# A minibinder on the helix and strand surface of dihydroneopterin aldolase

The surface covered by the binder lay where a helix of the target, dihydroneopterin aldolase from Methanomicrobia, ran alongside β-strands. The helix began with charged residues and continued into a largely nonpolar stretch, and the neighbouring strands offered a mixture of aliphatic and basic side chains.

Target sequence: MKDNDRDRDRDRDRDRDKAIFEAGIKLGALYHQFLGTPVSTETAESLETAIKRSVSLQPWVSAVEVKIDREKVLRAQEKGRGTESPKKFKYCELSGEMLDVKVVVLRGQVEVQARVKYEEELAYPLMRLEKVAFKSPPKNLKNSSTKSNASGRTTKTA

Starting minibinder, 66 residues: MKRLERLFEDVISDPSVTRRERRFLRMLLFMYRTGGMSRSRVLFLVAASAIVSDRVWARFYDFRDS

The predicted pose of the binder on its target:
């Protein structure tokens, strides 16, 4: 049997699992790291950009999309405005229910797209794997003869 | 028994695991065992969760399926 092919398959499975794990780490950390940051409907876009750029510095992160729900920000600003009479600041604190975040991790040859969005029915952030794929090396049809079904015998392993 | 299931059982039986961690891991194991969650989704949720400790997290990160 082709033990080298089995080793290669096992390495690909390990790489896939590790890429998935990294996507989970990034989403989990991102979801909690920016909570409490002052935000308003006027500053939400700047905050989205800052979060996106900050998270993009993380290892294996190839793309980040951040959306802050302006309706929820506005509602939270209105509630905060009513709590203390001398309050002049027109902002609220960023909360998890306002966030919709998608992270793309590229680790080795594995691409993982994951998203976290607050689910109102569950009162919980719903984290989903949207894509897991290998970036296959380019196929080289000029070397098809090397494919000659050496499946019959290659290097023996004990 | 699948090797991932064995890992879950080993971690769940570890006395240093908190009650909250144990409940979470038992739920994931049940979903995996019954076909309600794939291997990939289970590993993702362990990684993304704020529930498991770094020690437990490392066990899953280093897991090798043979």
């Amino acid at each position: 049997m082709k033990d080298n092919d089995r080793d290669r398959d096992r390495d690909r499975d390990r790489d896939r699992d590790k890429a998935i794990f990294e996507a989970g780490i990034k989403l989990g950390a991102l979801y909690h790291q920016f909570l409490g940051t002052p935000v308003s409907t006027e500053t939400a876009e700047s905050l989205e950009t800052a979060i996106k750029r900050s998270v993009s510095l993380q290892p294996w992160v190839s793309a980040v999309e951040v959306k802050i729900d302006r309706e929820k920000v506005l509602r939270a600003q209105e509630k905060g405005r009513g709590t203390e009479s001398p309050k002049k600041f027109k902002y609220c604190e960023l909360s998890g229910e306002m966030l919709d975040v998608k992270v793309v991790v590229l680790r080795g040859q594995v691409e993982v797209q994951a998203r976290v969005k607050y689910e109102e029915e569950l009162a919980y952030p719903l984290m989903r794997l949207e894509k897991v794929a290998f970036k296959s090396p380019p196929k080289n049809l000029k070397n098809s003869s090397t494919k000659s079904n050496a499946s019959g015998r290659t290097t023996k392993t004990a | 028994m699948k090797r991932l299931e064995r890992l879950f059982e080993d971690v769940i039986s570890d006395p240093s695991v908190t009650r909250r961690e144990r409940r979470f891991l038992r739920m994931l194991l049940f979903m995996y065992r019954t076909g309600g969650m794939s291997r990939s989704r289970v590993l993702f949720l362990v990684a993304a969760s704020a529930i498991v400790s770094d020690r437990v997290w490392a066990r899953f990160y280093d897991f090798r399926d043979s």

All structures were computed, and every verdict on binding came from a prediction about the interface rather than a measurement. Each trial was made on the best variant so far, called the working design, and compared with it.

## Trial 1: Leu43Trp and Phe44Val

Leu43Trp and Phe44Val enlarged one side chain and shrank its neighbour in binder helix 3. The starting design could not be placed reliably on the target, so neither original residue had assignable contacts. Predicted binding was reduced. The variant's placement was also uncertain, leaving no structural explanation.

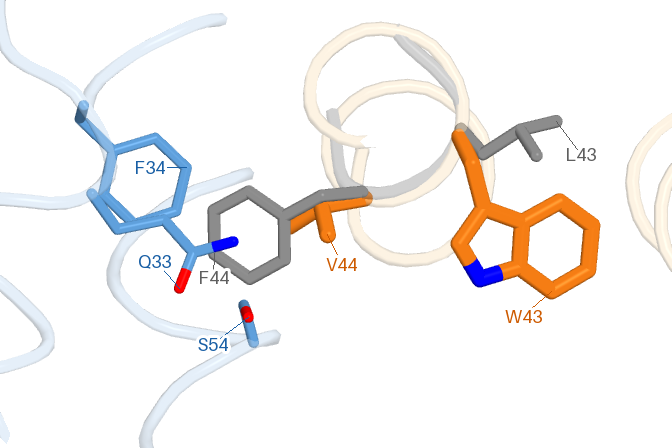
Leu43Trp and Phe44Val near target Gln33, Phe34 and Ser54, with the old binder laid onto the new pose, old side chains in gray, new ones in orange and target residues in blue. Each close-up shows one of several predicted models, with close polar atoms joined by dashes; only those that persist from model to model count as bonds in the text.

## Trial 2: Phe44Tyr

Phe44Tyr added a hydroxyl to a binder ring whose partners were undefined. The edit was predicted to destabilize the complex. No dependable arrangement emerged to show where the hydroxyl went.

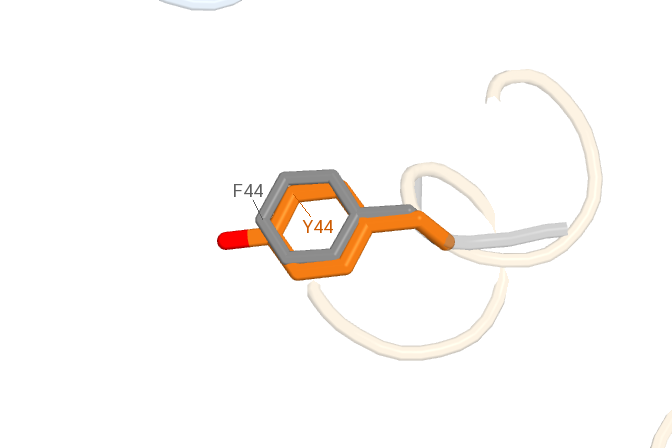
Phe44Tyr, with the old binder superposed on the new pose and no target residue near enough to draw.

## Trial 3: Phe44Leu and Ala47Met

Phe44Leu and Ala47Met put flexible nonpolar side chains a turn apart on helix 3, at positions without established contacts. Predicted binding was reduced, and the binder still had no settled position from which to judge either edit.

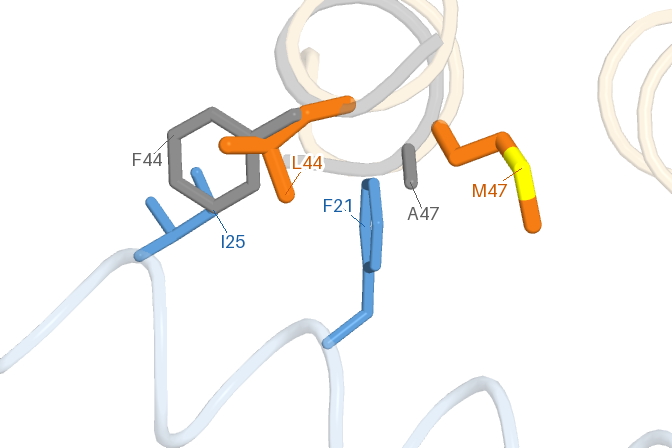
Phe44Leu and Ala47Met near target Phe21 and Ile25, with the old binder overlaid on the new pose.

## Trial 4: Phe44Trp and Ala47Tyr

The same two unplaced residues became large aromatics through Phe44Trp and Ala47Tyr. This pair was predicted to destabilize the complex. The added ring surface brought no trustworthy docking geometry.

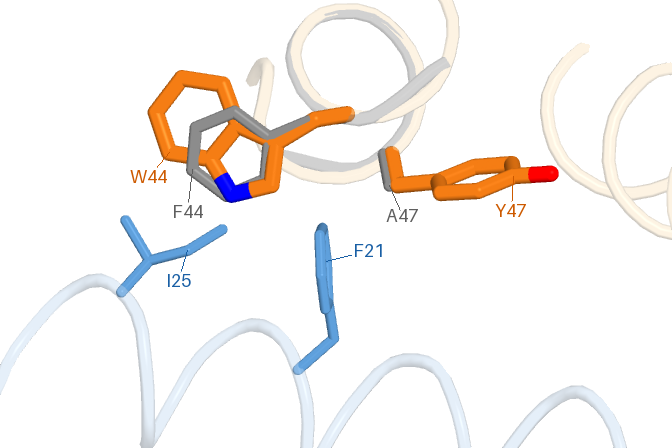
Phe44Trp and Ala47Tyr near target Phe21 and Ile25, with the old binder overlaid on the new pose.

## Trial 5: Trp57Lys

In binder helix 4, Trp57Lys exchanged an indole with no assignable partner for a flexible, positively charged chain. Predicted binding was reduced, for reasons the uncertain model could not reveal. The starting sequence remained the working design.

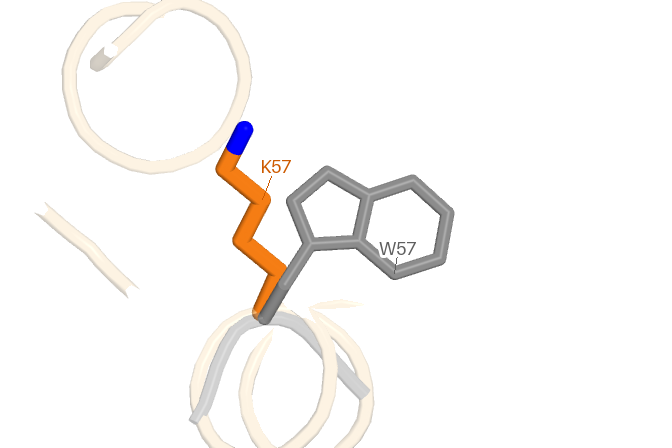
Trp57Lys, with the old binder superposed on the new pose and no target residue within drawing range.

## Trial 6: Arg64Ile

Arg64Ile replaced a long, charged residue of helix 4, likewise without defined contacts, with a compact hydrophobic one. Predicted binding was greatly improved, and the variant became the working design.

The binder now had a well-defined position, with Ile64 against target Asp17, Lys18 and Phe21. Isoleucine probably suited the phenyl ring and the aliphatic stem of Lys18, whereas arginine would have brought a positive charge close to that lysine.

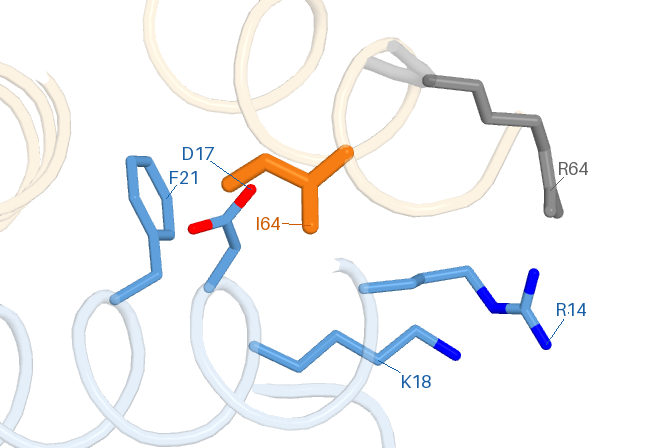
Arg64Ile among target Arg14, Asp17, Lys18 and Phe21, with the old binder overlaid on the new pose.

## Trial 7: Lys2Thr and Arg41Asp

Lys2Thr changed a loop residue with no consistent target contact, and Arg41Asp reversed a charge on helix 3 that only grazed target Leu129. Together they were predicted to stabilize the complex, and both were kept.

Thr2 still had no regular partner and Asp41 still brushed Leu129, so the contacts did not explain the gain. A less positive binder may have suited this arginine-rich site, but neither edit could be credited alone.

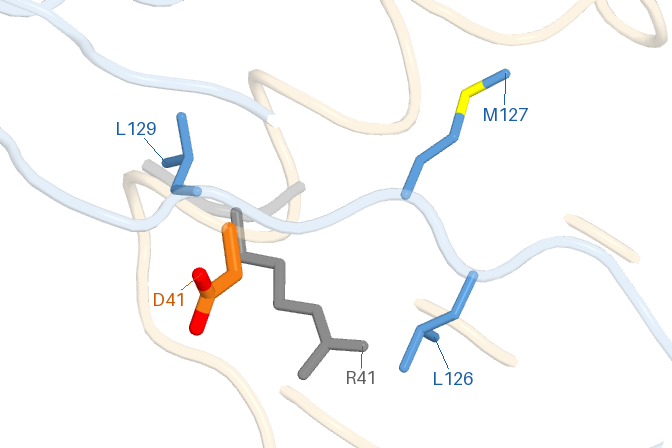
Arg41Asp beside target Leu126, Met127 and Leu129.

## Trial 8: Arg3Glu

Arg3Glu reversed a charge in helix 1, where the arginine made no lasting contact with the target. Predicted binding was essentially unchanged, and the edit was dropped. Glu3 found no steady partner either, although binder Ser40 came to rest on target Ile20. Lowering the positive charge was apparently not helpful everywhere.

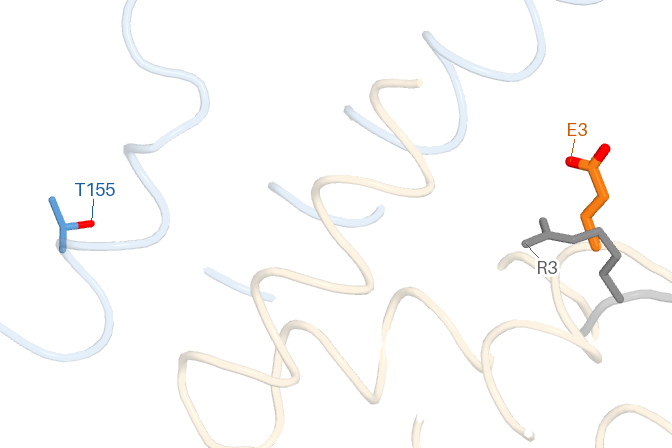
Arg3Glu shown with target Thr155.

## Trial 9: Asp41Glu and Ala47Leu

Asp41Glu lengthened the acid that skimmed target Leu129, while Ala47Leu enlarged a helix 3 residue seated against target Phe21 and Gly24. Predicted binding was sharply reduced.

The binder could no longer be placed reliably. A glycine lets another helix approach closely, so leucine opposite Gly24 may have wedged the two apart, though a contribution from Glu41 could not be excluded.

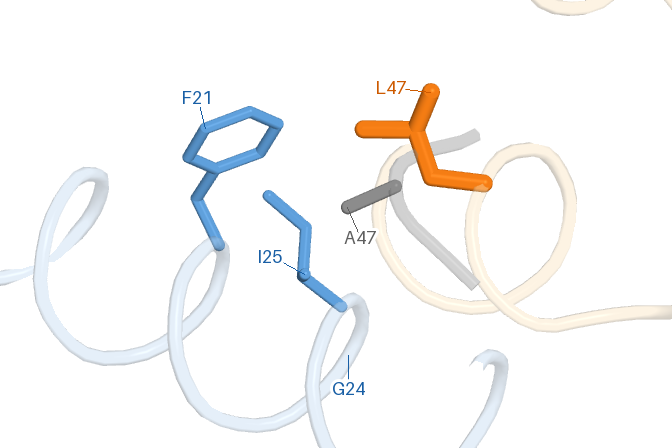
Ala47Leu near target Phe21, Gly24 and Ile25.

## Trial 10: Phe44Lys

Phe44Lys removed a ring that bridged Ala23, Gly24 and Leu27 on the target helix and Ala114, Met127, Arg128 and Leu129 on its strands. The edit was predicted to destabilize the complex severely.

The binder adopted a different pose, with Lys44 against target Phe89. The mostly nonpolar pocket between helix and strands probably could neither be filled by lysine nor compensate for burying its charge.

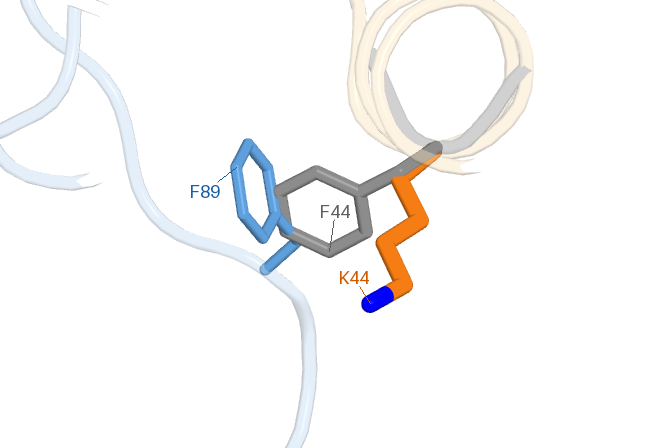
Phe44Lys beside target Phe89, with the old binder overlaid on the new pose.

## Trial 11: Arg39Ile and Ala47Gly

Arg39Ile removed a helix 3 arginine that formed a salt bridge with target Asp17 but also lay near the positive Arg16. Ala47Gly deleted the methyl resting on target Phe21 and Gly24. The pair left predicted binding about unchanged and was not kept.

Ile39 scarcely reached Asp17, Gly47 only skimmed Phe21, Gly24 and Ile25, and binder Asp65 lost its packing against target Lys18. Relief of the repulsion from Arg16 may have offset these losses.

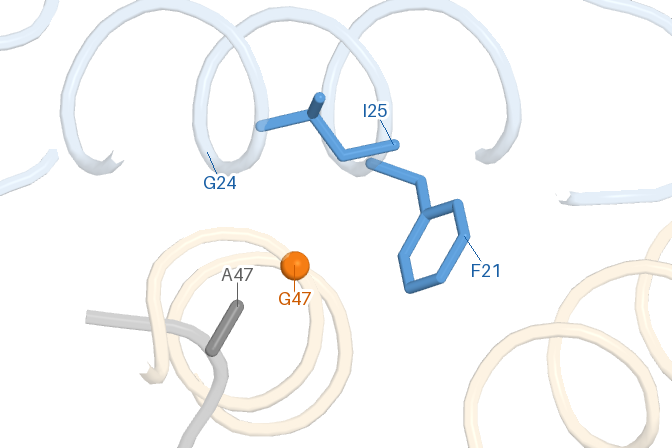
Ala47Gly facing target Phe21, Gly24 and Ile25.

## Trial 12: Ala47Val and Ile64Thr

Ala47Val added branching opposite target Phe21 and Gly24, and Ile64Thr made the residue on Asp17, Lys18 and Phe21 smaller and more polar. The result was reduced predicted binding.

Both positions kept their partners, with Val47 also reaching Ile25 and Thr64 hydrogen bonding to Lys18. Binder Leu43 gained packing on Phe21 and binder Tyr61 on Lys18, but binder Val46 and Trp57 came away from Phe21. The new contacts probably did not repay a disturbed fit around that ring.

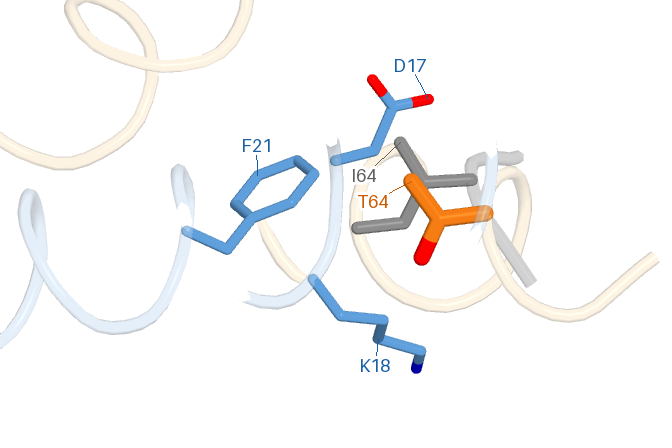
Ile64Thr against target Asp17, Lys18 and Phe21.

## Trial 13: Ala47Trp and Ala50Ser

Ala47Trp placed an indole where a methyl had met target Phe21 and Gly24, and Ala50Ser added a hydroxyl to the loop residue lying on target His32. These edits were predicted to destabilize the complex strongly.

The binder shifted, and neither new residue held a persistent contact. Binder Leu43 left target Asp17, Phe44 left Ala23, and Arg39 moved away from Arg16. Crowding by tryptophan seemed the likeliest cause, although it was not tested alone.

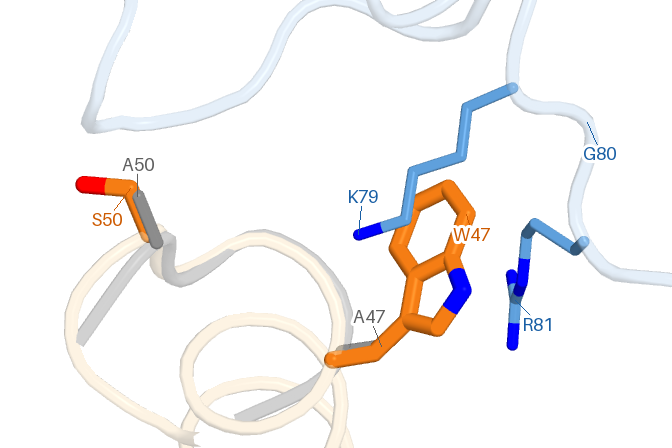
Ala47Trp and Ala50Ser near target Lys79, Gly80 and Arg81, with the old binder overlaid on the new pose.

## Trial 14: Leu45Lys and Trp57Lys

Leu45Lys changed a helix 3 residue in glancing contact with target Met127, and Trp57Lys replaced the indole lying across target Phe21 and Ile25. Predicted binding was improved, and both lysines entered the working design.

Lys45 hydrogen bonded to the backbone of Met127, while Lys57 kept Phe21 but gave up Ile25. Binder Tyr61 gained a hydrogen bond to target Glu22, and Phe44 lost its contact with Ala23. The new polar bonds plausibly outweighed the lost packing. Trp57Lys alone had been unfavourable in trial 5, so either its effect depended on the background or Lys45 compensated for it.

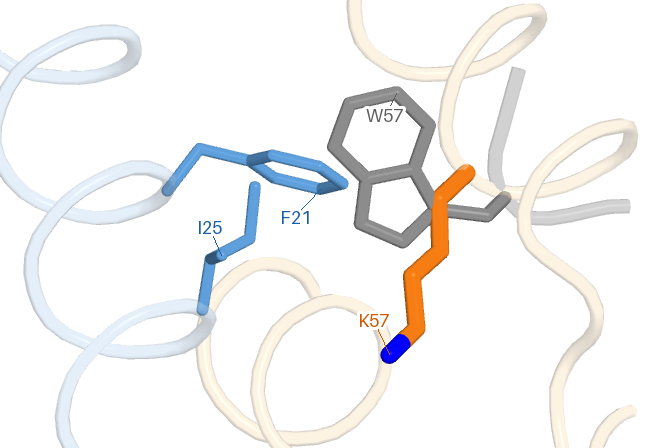
Trp57Lys beside target Phe21 and Ile25.

## Trial 15: Ser40Ile

Ser40Ile enlarged a helix 3 residue that lightly touched target Arg16, Ile20 and Leu129. With predicted binding effectively unchanged, the working design kept its serine. Ile40 packed against those same residues and binder Phe44 also reached Ile20, so the fuller contacts did not account for the neutral result.

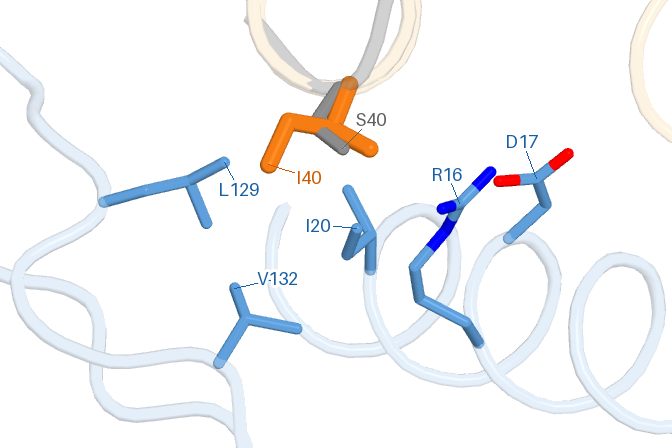
Ser40Ile among target Arg16, Asp17, Ile20, Leu129 and Val132.

## Trial 16: Phe44Leu and Ala48His

Phe44Leu shrank the residue spanning target Gly24, Leu27, Ala114 and Met127 through Leu129. One turn along, Ala48His enlarged the residue resting on Gly24. The combination was predicted to destabilize the complex and was set aside.

Leu44 kept Ala114, Met127 and Leu129 and added Ile20, but lost Gly24, Leu27 and Arg128. His48 spread over Gly24, Leu27, Gly28, Val116 and Met127. Binder Lys45 traded its hydrogen bond to Met127 for packing, Leu43 reached target Phe21, and Arg39 drew away from Arg16. A less well-filled pocket, a partly buried polar ring or the lost hydrogen bond could each have contributed.

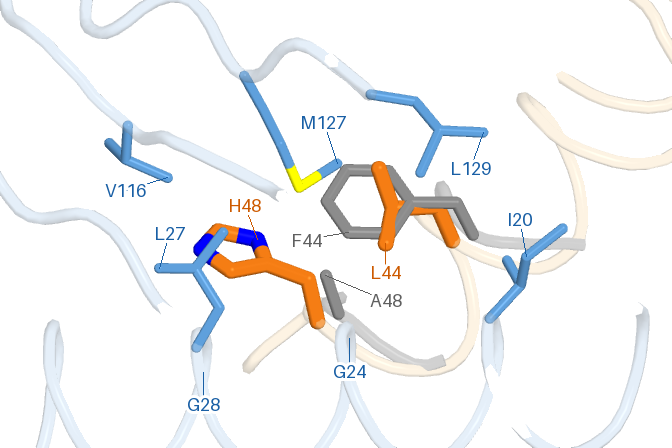
Phe44Leu and Ala48His among target Ile20, Gly24, Leu27, Gly28, Val116, Met127 and Leu129.

## The final design

The best variant was that of trial 14, carrying Lys2Thr, Arg41Asp, Leu45Lys, Trp57Lys and Arg64Ile. Its predicted binding was greatly improved over the start, and its interface was modelled with confidence.

Final sequence: MTRLERLFEDVISDPSVTRRERRFLRMLLFMYRTGGMSRSDVLFKVAASAIVSDRVKARFYDFIDS

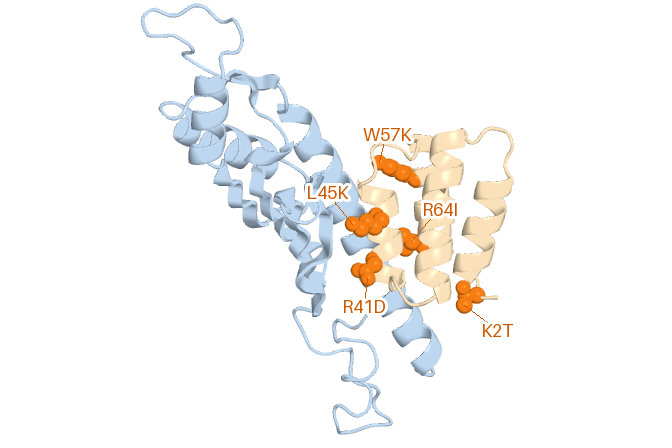
The whole final complex, with the target pale blue, the binder pale orange and side chains that differ from the start as orange spheres.

## What this target wants from a binder

The predictions favoured a binder whose helices 3 and 4 enclosed target Phe21, using Val46, Ala47, Lys57, Phe60, Tyr61 and Ile64. A compact hydrophobic residue at position 64 did far better than arginine. The other anchor was binder Phe44, lodged between the target's helix and strands. Every variant that replaced it fared worse, although only tyrosine and lysine were tried alone.

Small side chains were favoured opposite target Gly24, at binder positions 47 and 48. Glycine at 47 was tolerated, whereas every enlargement at either position, always paired with another edit, came with reduced predicted binding.

Around this core, the favoured design paired binder Arg39 with target Asp17, Asp65 with Lys18, Tyr61 with Glu22, and Lys45 with the Met127 backbone. The predictions thus supported polar partners at the rim, and argued against charge in the Phe44 pocket or bulk where the helices approached most closely.